# Minibinder edits at the surface of a Gordonia barstar-domain protein

The target was a barstar (barnase inhibitor) domain-containing protein from Gordonia.

Target sequence: MPMSRFLSAAGGHGRVVGVWPGDDAPALSAGVRWVVVDAAEMSTIAALFDEFSRAWGFPGHFGRNKDAFDDCMRDLAGDVADGHEPSAYVTVIVNAEHLLRDDPDELRWFASSLGFYRDHYRDVARPTATFAAILVTAPDLAEGVETCWRRAGSPVAILEA

Starting minibinder: GFEELKERTEALRIRFKPLVRKKERSPEDKKEMAEIVREAMELKAKLEKLIEEWEKEYGSGTEQYEKMNFYRRSVRYYIKKGQ

Here is the predicted structure of the unmutated complex.
Amino acid sequence: MPMSRFLSAAGGHGRVVGVWPGDDAPALSAGVRWVVVDAAEMSTIAALFDEFSRAWGFPGHFGRNKDAFDDCMRDLAGDVADGHEPSAYVTVIVNAEHLLRDDPDELRWFASSLGFYRDHYRDVARPTATFAAILVTAPDLAEGVETCWRRAGSPVAILEA
Amino acid sequence: GFEELKERTEALRIRFKPLVRKKERSPEDKKEMAEIVREAMELKAKLEKLIEEWEKEYGSGTEQYEKMNFYRRSVRYYIKKGQ
């Protein structure tokens, strides 16, 4: 699936997560705000909170819990001036095969959370925006990552690297 | 049980969505949103009790635990955006 088709569908009712089977960074357009998080640094839920807080710039009073995470992920525009809001918010997760390897039961929570945030940006945020996540992993690991996420309740799109 | 709370939460989303989307809310809209928030608080309390009972019996690593928490997180969102 091409990146542009994935992002268009994610902004509607399509899949919110795509797998990028390659070592190249995906090309994202200028209107997309995107950050990189490293799943090798996110083996636990606590480490995931820290890495997302660093990458997205959560406020210093971030409570480092699931409800606080939900609140911060629904406020990615922050203090951006009116008329300068991104058209999309994308989290690029590199080394994705390592995500939550020491807290595997937490993957179901994280995977289901991304739909909550997509629904917020599609339905409630003003202006509306696309929300998506991209799982970057080596081509020979992509099938395992797909299976892991599908079993966690989040079917993924396979992107053309 | 959980199925009743699930159905009530889904019905509440139908009422919530058009109101949260409005740029300006009428007095009738504000009254309805207050009712939505009140029901969401009741649902949240009931879901939290069921989640606690489930966790004690079966732990937090089950599909049912995450399903119930999905609905708890939904009503928490309605409370935050409806206030």

All structures and binding effects described here were computed, and none was measured.

## Round 1: V20F and G61N

V20F with G61N ranked higher than the starting design and became the reference. On binder helix 1, Phe20 lay against target Val124, as valine had. In a binder loop, Asn61 hydrogen-bonded to target Arg108, which glycine had only grazed. That bond may have helped, but the two edits were not tested separately.

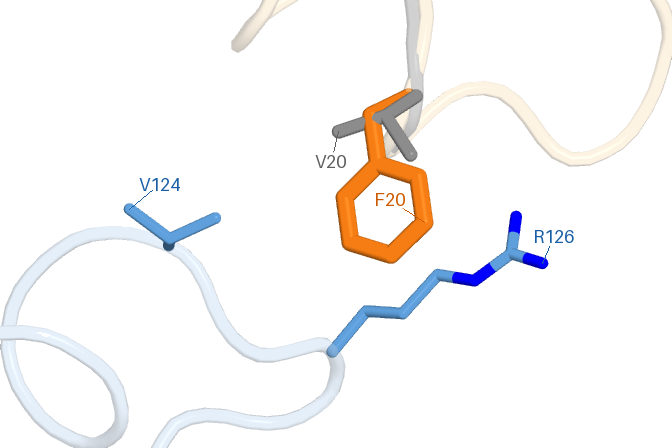
V20F near target Val124 and Arg126, with the old binder laid onto the new pose, the old side chain gray, the new one orange and target residues blue. Throughout, dashed lines are the polar contacts of just the one model drawn; only those that persist from model to model count as bonds in the text.

## Round 2: F70V and Y77E

F70V and Y77E together gave a large predicted loss. On binder helix 3, Phe70 had rested on target Phe116, and Tyr77 on target Arg74, His120 and Val124. The variant could not be placed reliably, so I can only infer that the lost aromatic packing mattered.

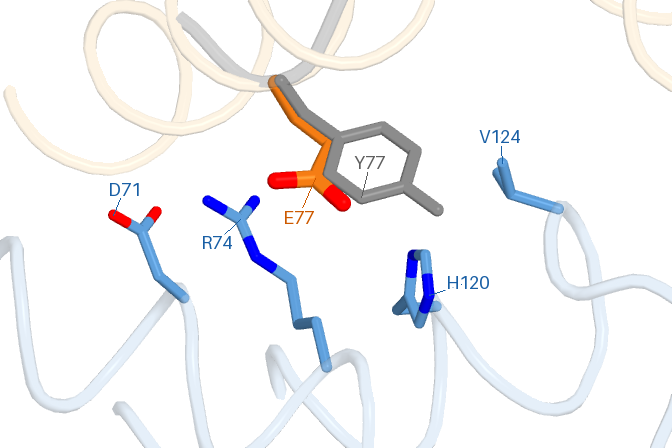
Y77E, overlaid on the earlier pose, beside target Asp71, Arg74, His120 and Val124.

## Round 3: F70S and R73M

F70S plus R73M ranked far lower than the reference. Arg73, on binder helix 3, had formed a salt bridge with target Asp70, hydrogen-bonded to Ser113 and shared Phe116 with the binder's Phe70. No dependable pose emerged. Methionine cannot replace those polar bonds, nor serine the ring, so either edit could have contributed.

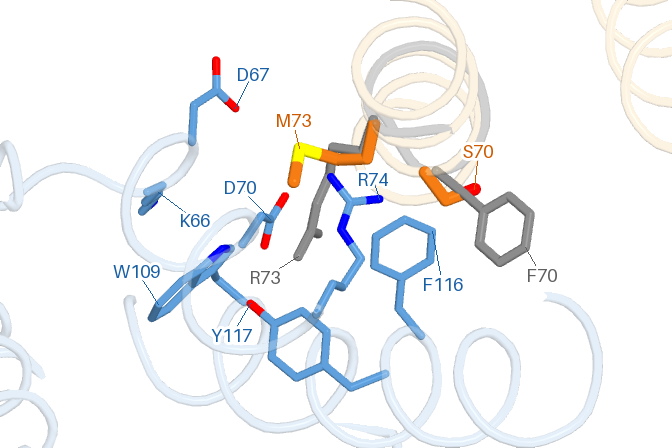
R73M and F70S, overlaid on the earlier pose, near target Asp70, Arg74, Trp109 and Phe116.

## Round 4: E66M and R73Y

With E66M and R73Y, predicted binding was greatly reduced. Glu66, also on binder helix 3, had leaned on target Arg108 and hydrogen-bonded to Ser112, while binder Arg73 had paired with target Asp70. Removing two charges that complemented the target was a plausible cause, though the new pose was too uncertain to read.

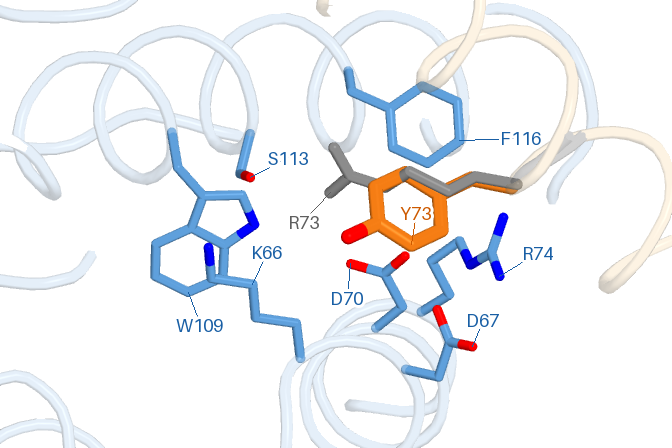
R73Y, overlaid on the earlier pose, among target Asp70, Trp109, Ser113 and Phe116.

## Round 5: E66R and R72K

The E66R and R72K variant came out far behind in the prediction. Binder Arg66 still touched target Arg108, but now set two positive charges side by side. Further along helix 3, Lys72 did not keep the salt bridge from Arg72 to target Asp67. Repulsion, the missing bridge or both could explain the drop.

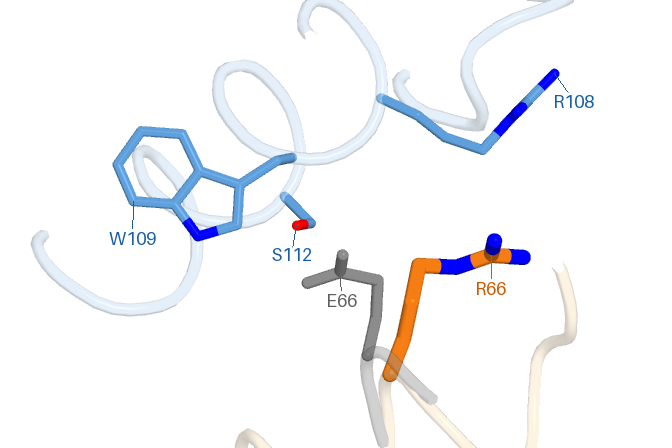
E66R beside target Arg108, Trp109 and Ser112.

## Round 6: R13K

R13K alone improved predicted binding and was carried into the reference. Arg13, on binder helix 1, had scarcely reached target Asp123, whereas Lys13 formed a salt bridge with it. Since the charge was the same, the gain probably came from how the side chain fitted.

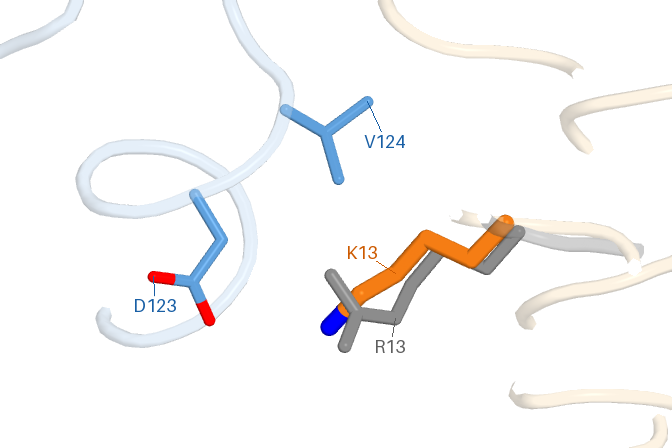
R13K next to target Asp123 and Val124.

## Round 7: F16G and K80Y

F16G with K80Y ranked lower. On binder helix 3, Tyr80 only brushed target Asp71, with which Lys80 had made a salt bridge. On helix 1, Gly16 gave up a marginal contact with target Val124, and binder Lys13 lost its bridge to target Asp123. Glycine may also have loosened that helix.

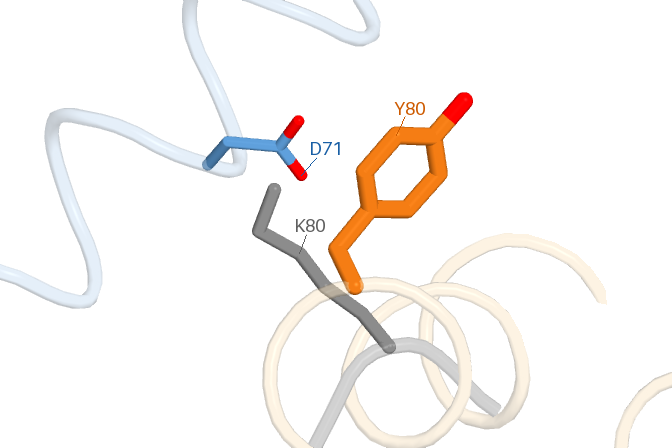
K80Y beside target Asp71.

## Round 8: R21N and S74V

R21N and S74V produced a large predicted loss. Arg21, on binder helix 1, had hydrogen-bonded to the target's Asp123 backbone and lain against Arg126; Asn21 merely skimmed Arg126. On helix 3, Val74 gained packing with target Phe116, but binder Tyr77 lost target Val124. The added hydrophobic contact apparently did not compensate.

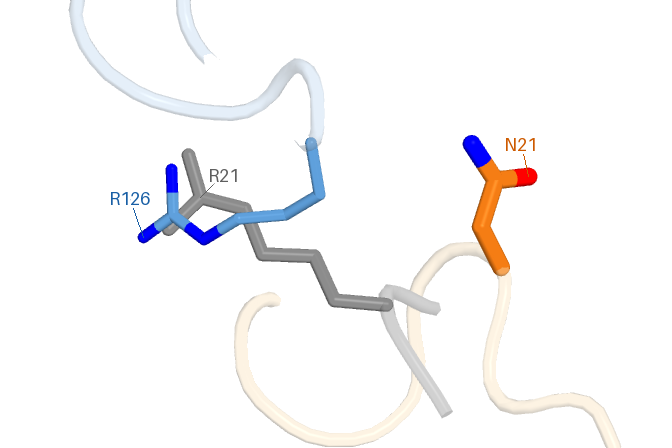
R21N near target Arg126, with the old binder laid onto the new pose.

## Round 9: R73H and K80R

R73H paired with K80R fell far behind in the prediction. In the reference, binder Arg73 and Lys80 had bridged to target Asp70 and Asp71, respectively; the variant had no trustworthy pose. Histidine is short and mostly neutral, which made it my likelier suspect, although K80R could not be cleared.

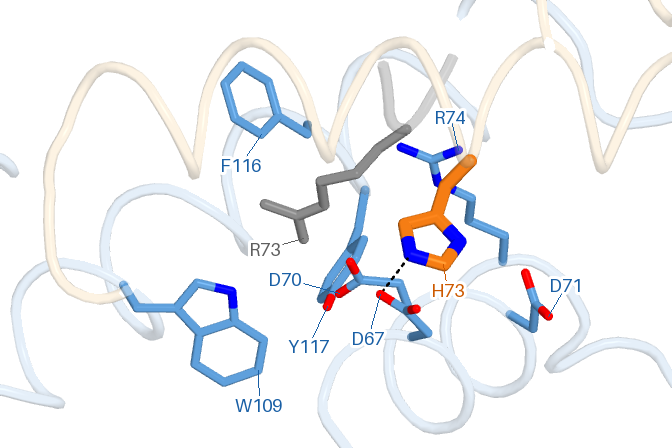
R73H among target Asp70, Asp71, Arg74 and Phe116.

## Round 10: F20N and R76F

F20N and R76F reduced predicted binding. Arg76, on binder helix 3, had bridged to target Asp67 and Asp71, whereas Phe76 kept only packing against Asp67. Binder Asn20 exchanged packing on target Arg126 for a hydrogen bond to the Val124 backbone. An uncharged ring probably suited the acidic patch poorly.

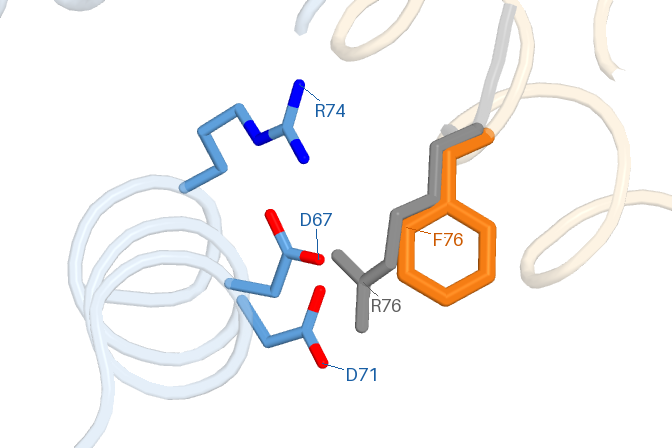
R76F facing target Asp67, Asp71 and Arg74.

## Round 11: F20Y

F20Y by itself ranked lower. In this reference, binder Phe20 had packed against target Arg126 and made a backbone hydrogen bond with it. Tyr20 instead settled on target Val124, which binder Tyr77 no longer packed against. The added hydroxyl seems to have disturbed the local fit.

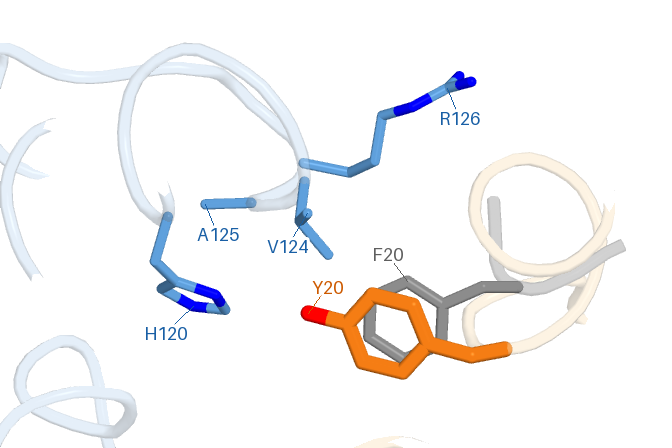
F20Y near target His120, Val124, Ala125 and Arg126.

## Round 12: F70Y and S74Q

F70Y with S74Q brought a predicted gain, and both joined the reference. Binder Tyr70 kept the ring contact with target Phe116 and added packing and a hydrogen bond to Asp119. Binder Gln74, like serine, hardly met target Arg74 and Phe116. On helix 1, Phe16 gained packing on target Val124, and Arg21 a hydrogen bond to the target's Ala125 backbone. The tyrosine hydroxyl offered a tempting explanation, but no variant isolated it.

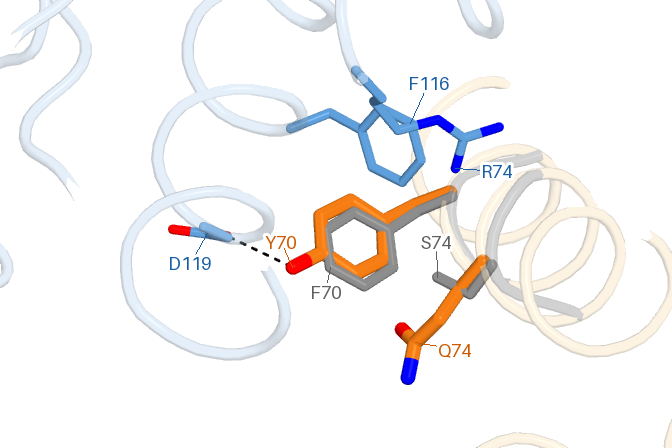
F70Y and S74Q beside target Arg74, Phe116 and Asp119.

## Round 13: F16Q and E66D

F16Q and E66D came out behind in the prediction. Binder Gln16 largely withdrew from target Val124. Binder Asp66 formed a salt bridge with target Arg108, but lacked glutamate's packing across Arg108, Trp109 and Ser112 and its hydrogen bond to Ser112. The lost contacts apparently outweighed the new charge pairing.

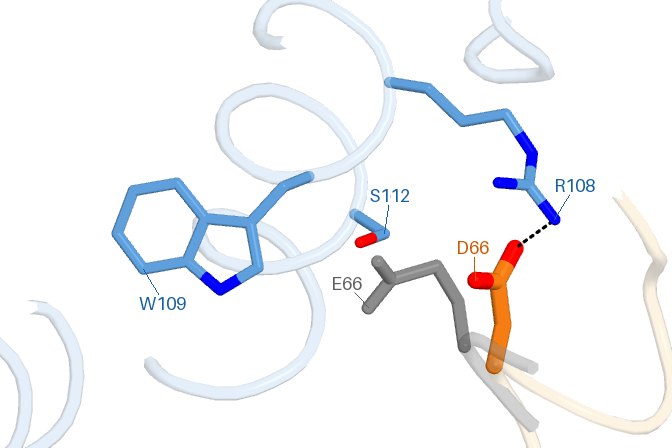
E66D near target Arg108, Trp109 and Ser112.

## Round 14: Q74F and R76H

Q74F plus R76H ranked far lower. Binder Phe74 filled in against target Phe116, Asp119 and His120, where glutamine had made little contact. Binder His76, however, lost arginine's bridges to target Asp67 and Asp71. Those bridges probably mattered, though the bulky Phe74 may also have shifted the helix, since binder Glu66 and Tyr77 both lost packing.

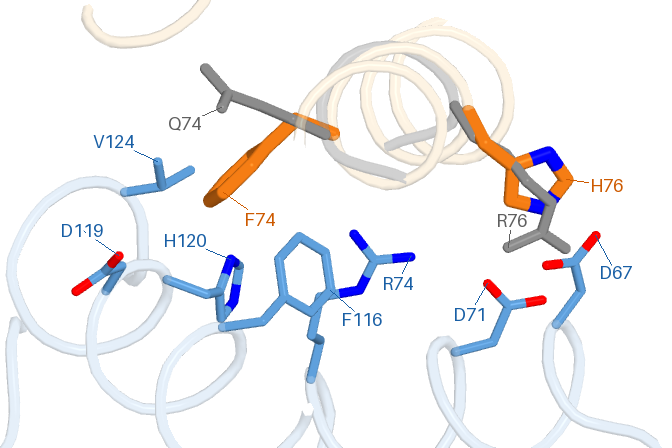
R76H and Q74F near target Asp67, Asp71, Phe116, Asp119 and His120.

## Round 15: R21A

R21A left predicted binding essentially unchanged, and the reference kept its arginine. Binder Ala21 lost the hydrogen bonds to the target backbone at Asp123 and Ala125, but sat against Arg126. The arginine thus looked dispensable here, hinting that the loss in round 8 came from introducing asparagine or valine.

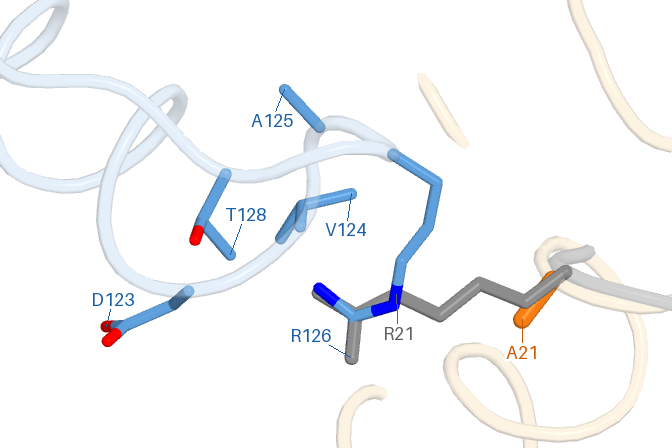
R21A beside target Asp123, Val124, Ala125 and Arg126.

## Round 16: F16V and E66Q

For F16V with E66Q, predicted binding was reduced. Binder Gln66 preserved most of glutamate's contacts with target Arg108, Trp109 and Ser112, though without the charge. Binder Val16 lost the contact with target Val124, and binder Phe20 let go of target Arg126. Weaker helix 1 packing was a reasonable explanation, but so was the missing charge.

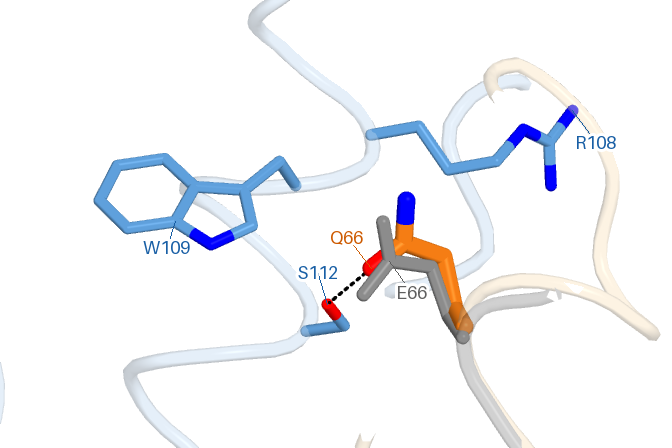
E66Q next to target Arg108, Trp109 and Ser112.

## Round 17: F16S and E63F

F16S and E63F led to a large predicted loss. On binder helix 3, Phe63 spread over target Arg108, Ala152 and Gly153, whereas glutamate had only grazed Arg108. Meanwhile, binder Ser16 lost target Val124, and binder Phe20 again parted from target Arg126. These contacts did not clearly explain the size of the drop.

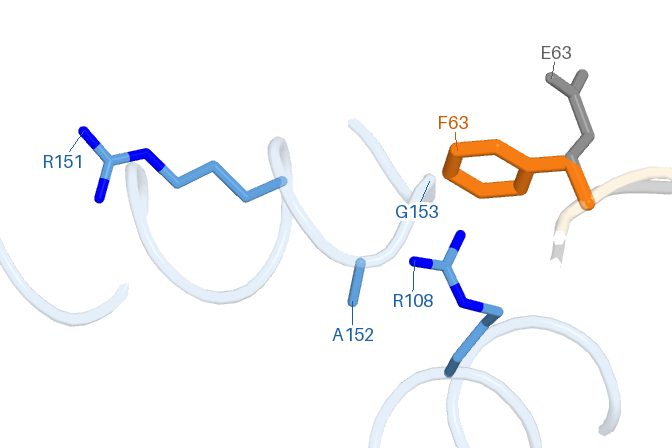
E63F near target Arg108, Arg151, Ala152 and Gly153.

## The highest-ranked design

The round 12 design, carrying R13K, V20F, G61N, F70Y and S74Q, was the best overall. It ranked far higher than the start, with a confidently predicted interface.

Final sequence: GFEELKERTEALKIRFKPLFRKKERSPEDKKEMAEIVREAMELKAKLEKLIEEWEKEYGSNTEQYEKMNYYRRQVRYYIKKGQ

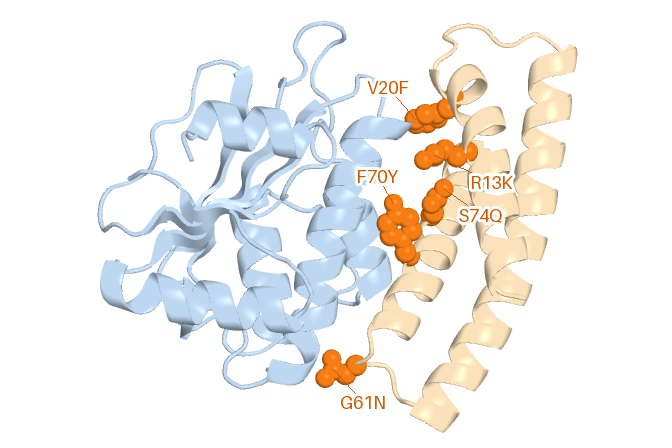
The whole final complex, with the target pale blue, the binder pale orange and side chains that differ from the start as orange spheres.

## What the predictions favored

On binder helix 3, the predictions favored long, positive side chains opposite the target's aspartates: Arg72 for Asp67, Arg73 for Asp70, Arg76 for Asp67 and Asp71, and Lys80 for Asp71. Beside them they favored aromatics, with Tyr70 on target Phe116 and Asp119, and Tyr77 on target Arg74, His120 and Val124. Binder Glu66 and the loop residue Asn61 supplied polar partners around target Arg108.

On binder helix 1, they favored Lys13 for target Asp123, and phenylalanines at 16 and 20 for target Val124 and Arg126. Position 21 tolerated alanine.

The changes to avoid, in the predictions, were removing the helix 3 salt bridges, shrinking the aromatics, putting tyrosine at binder position 20 and setting a positive charge against target Arg108. Extra hydrophobic contact from binder positions 63 or 74 did not rescue the variants that carried it. Most edits came in pairs, so the evidence for individual residues was firmest at binder positions 13, 20 and 21.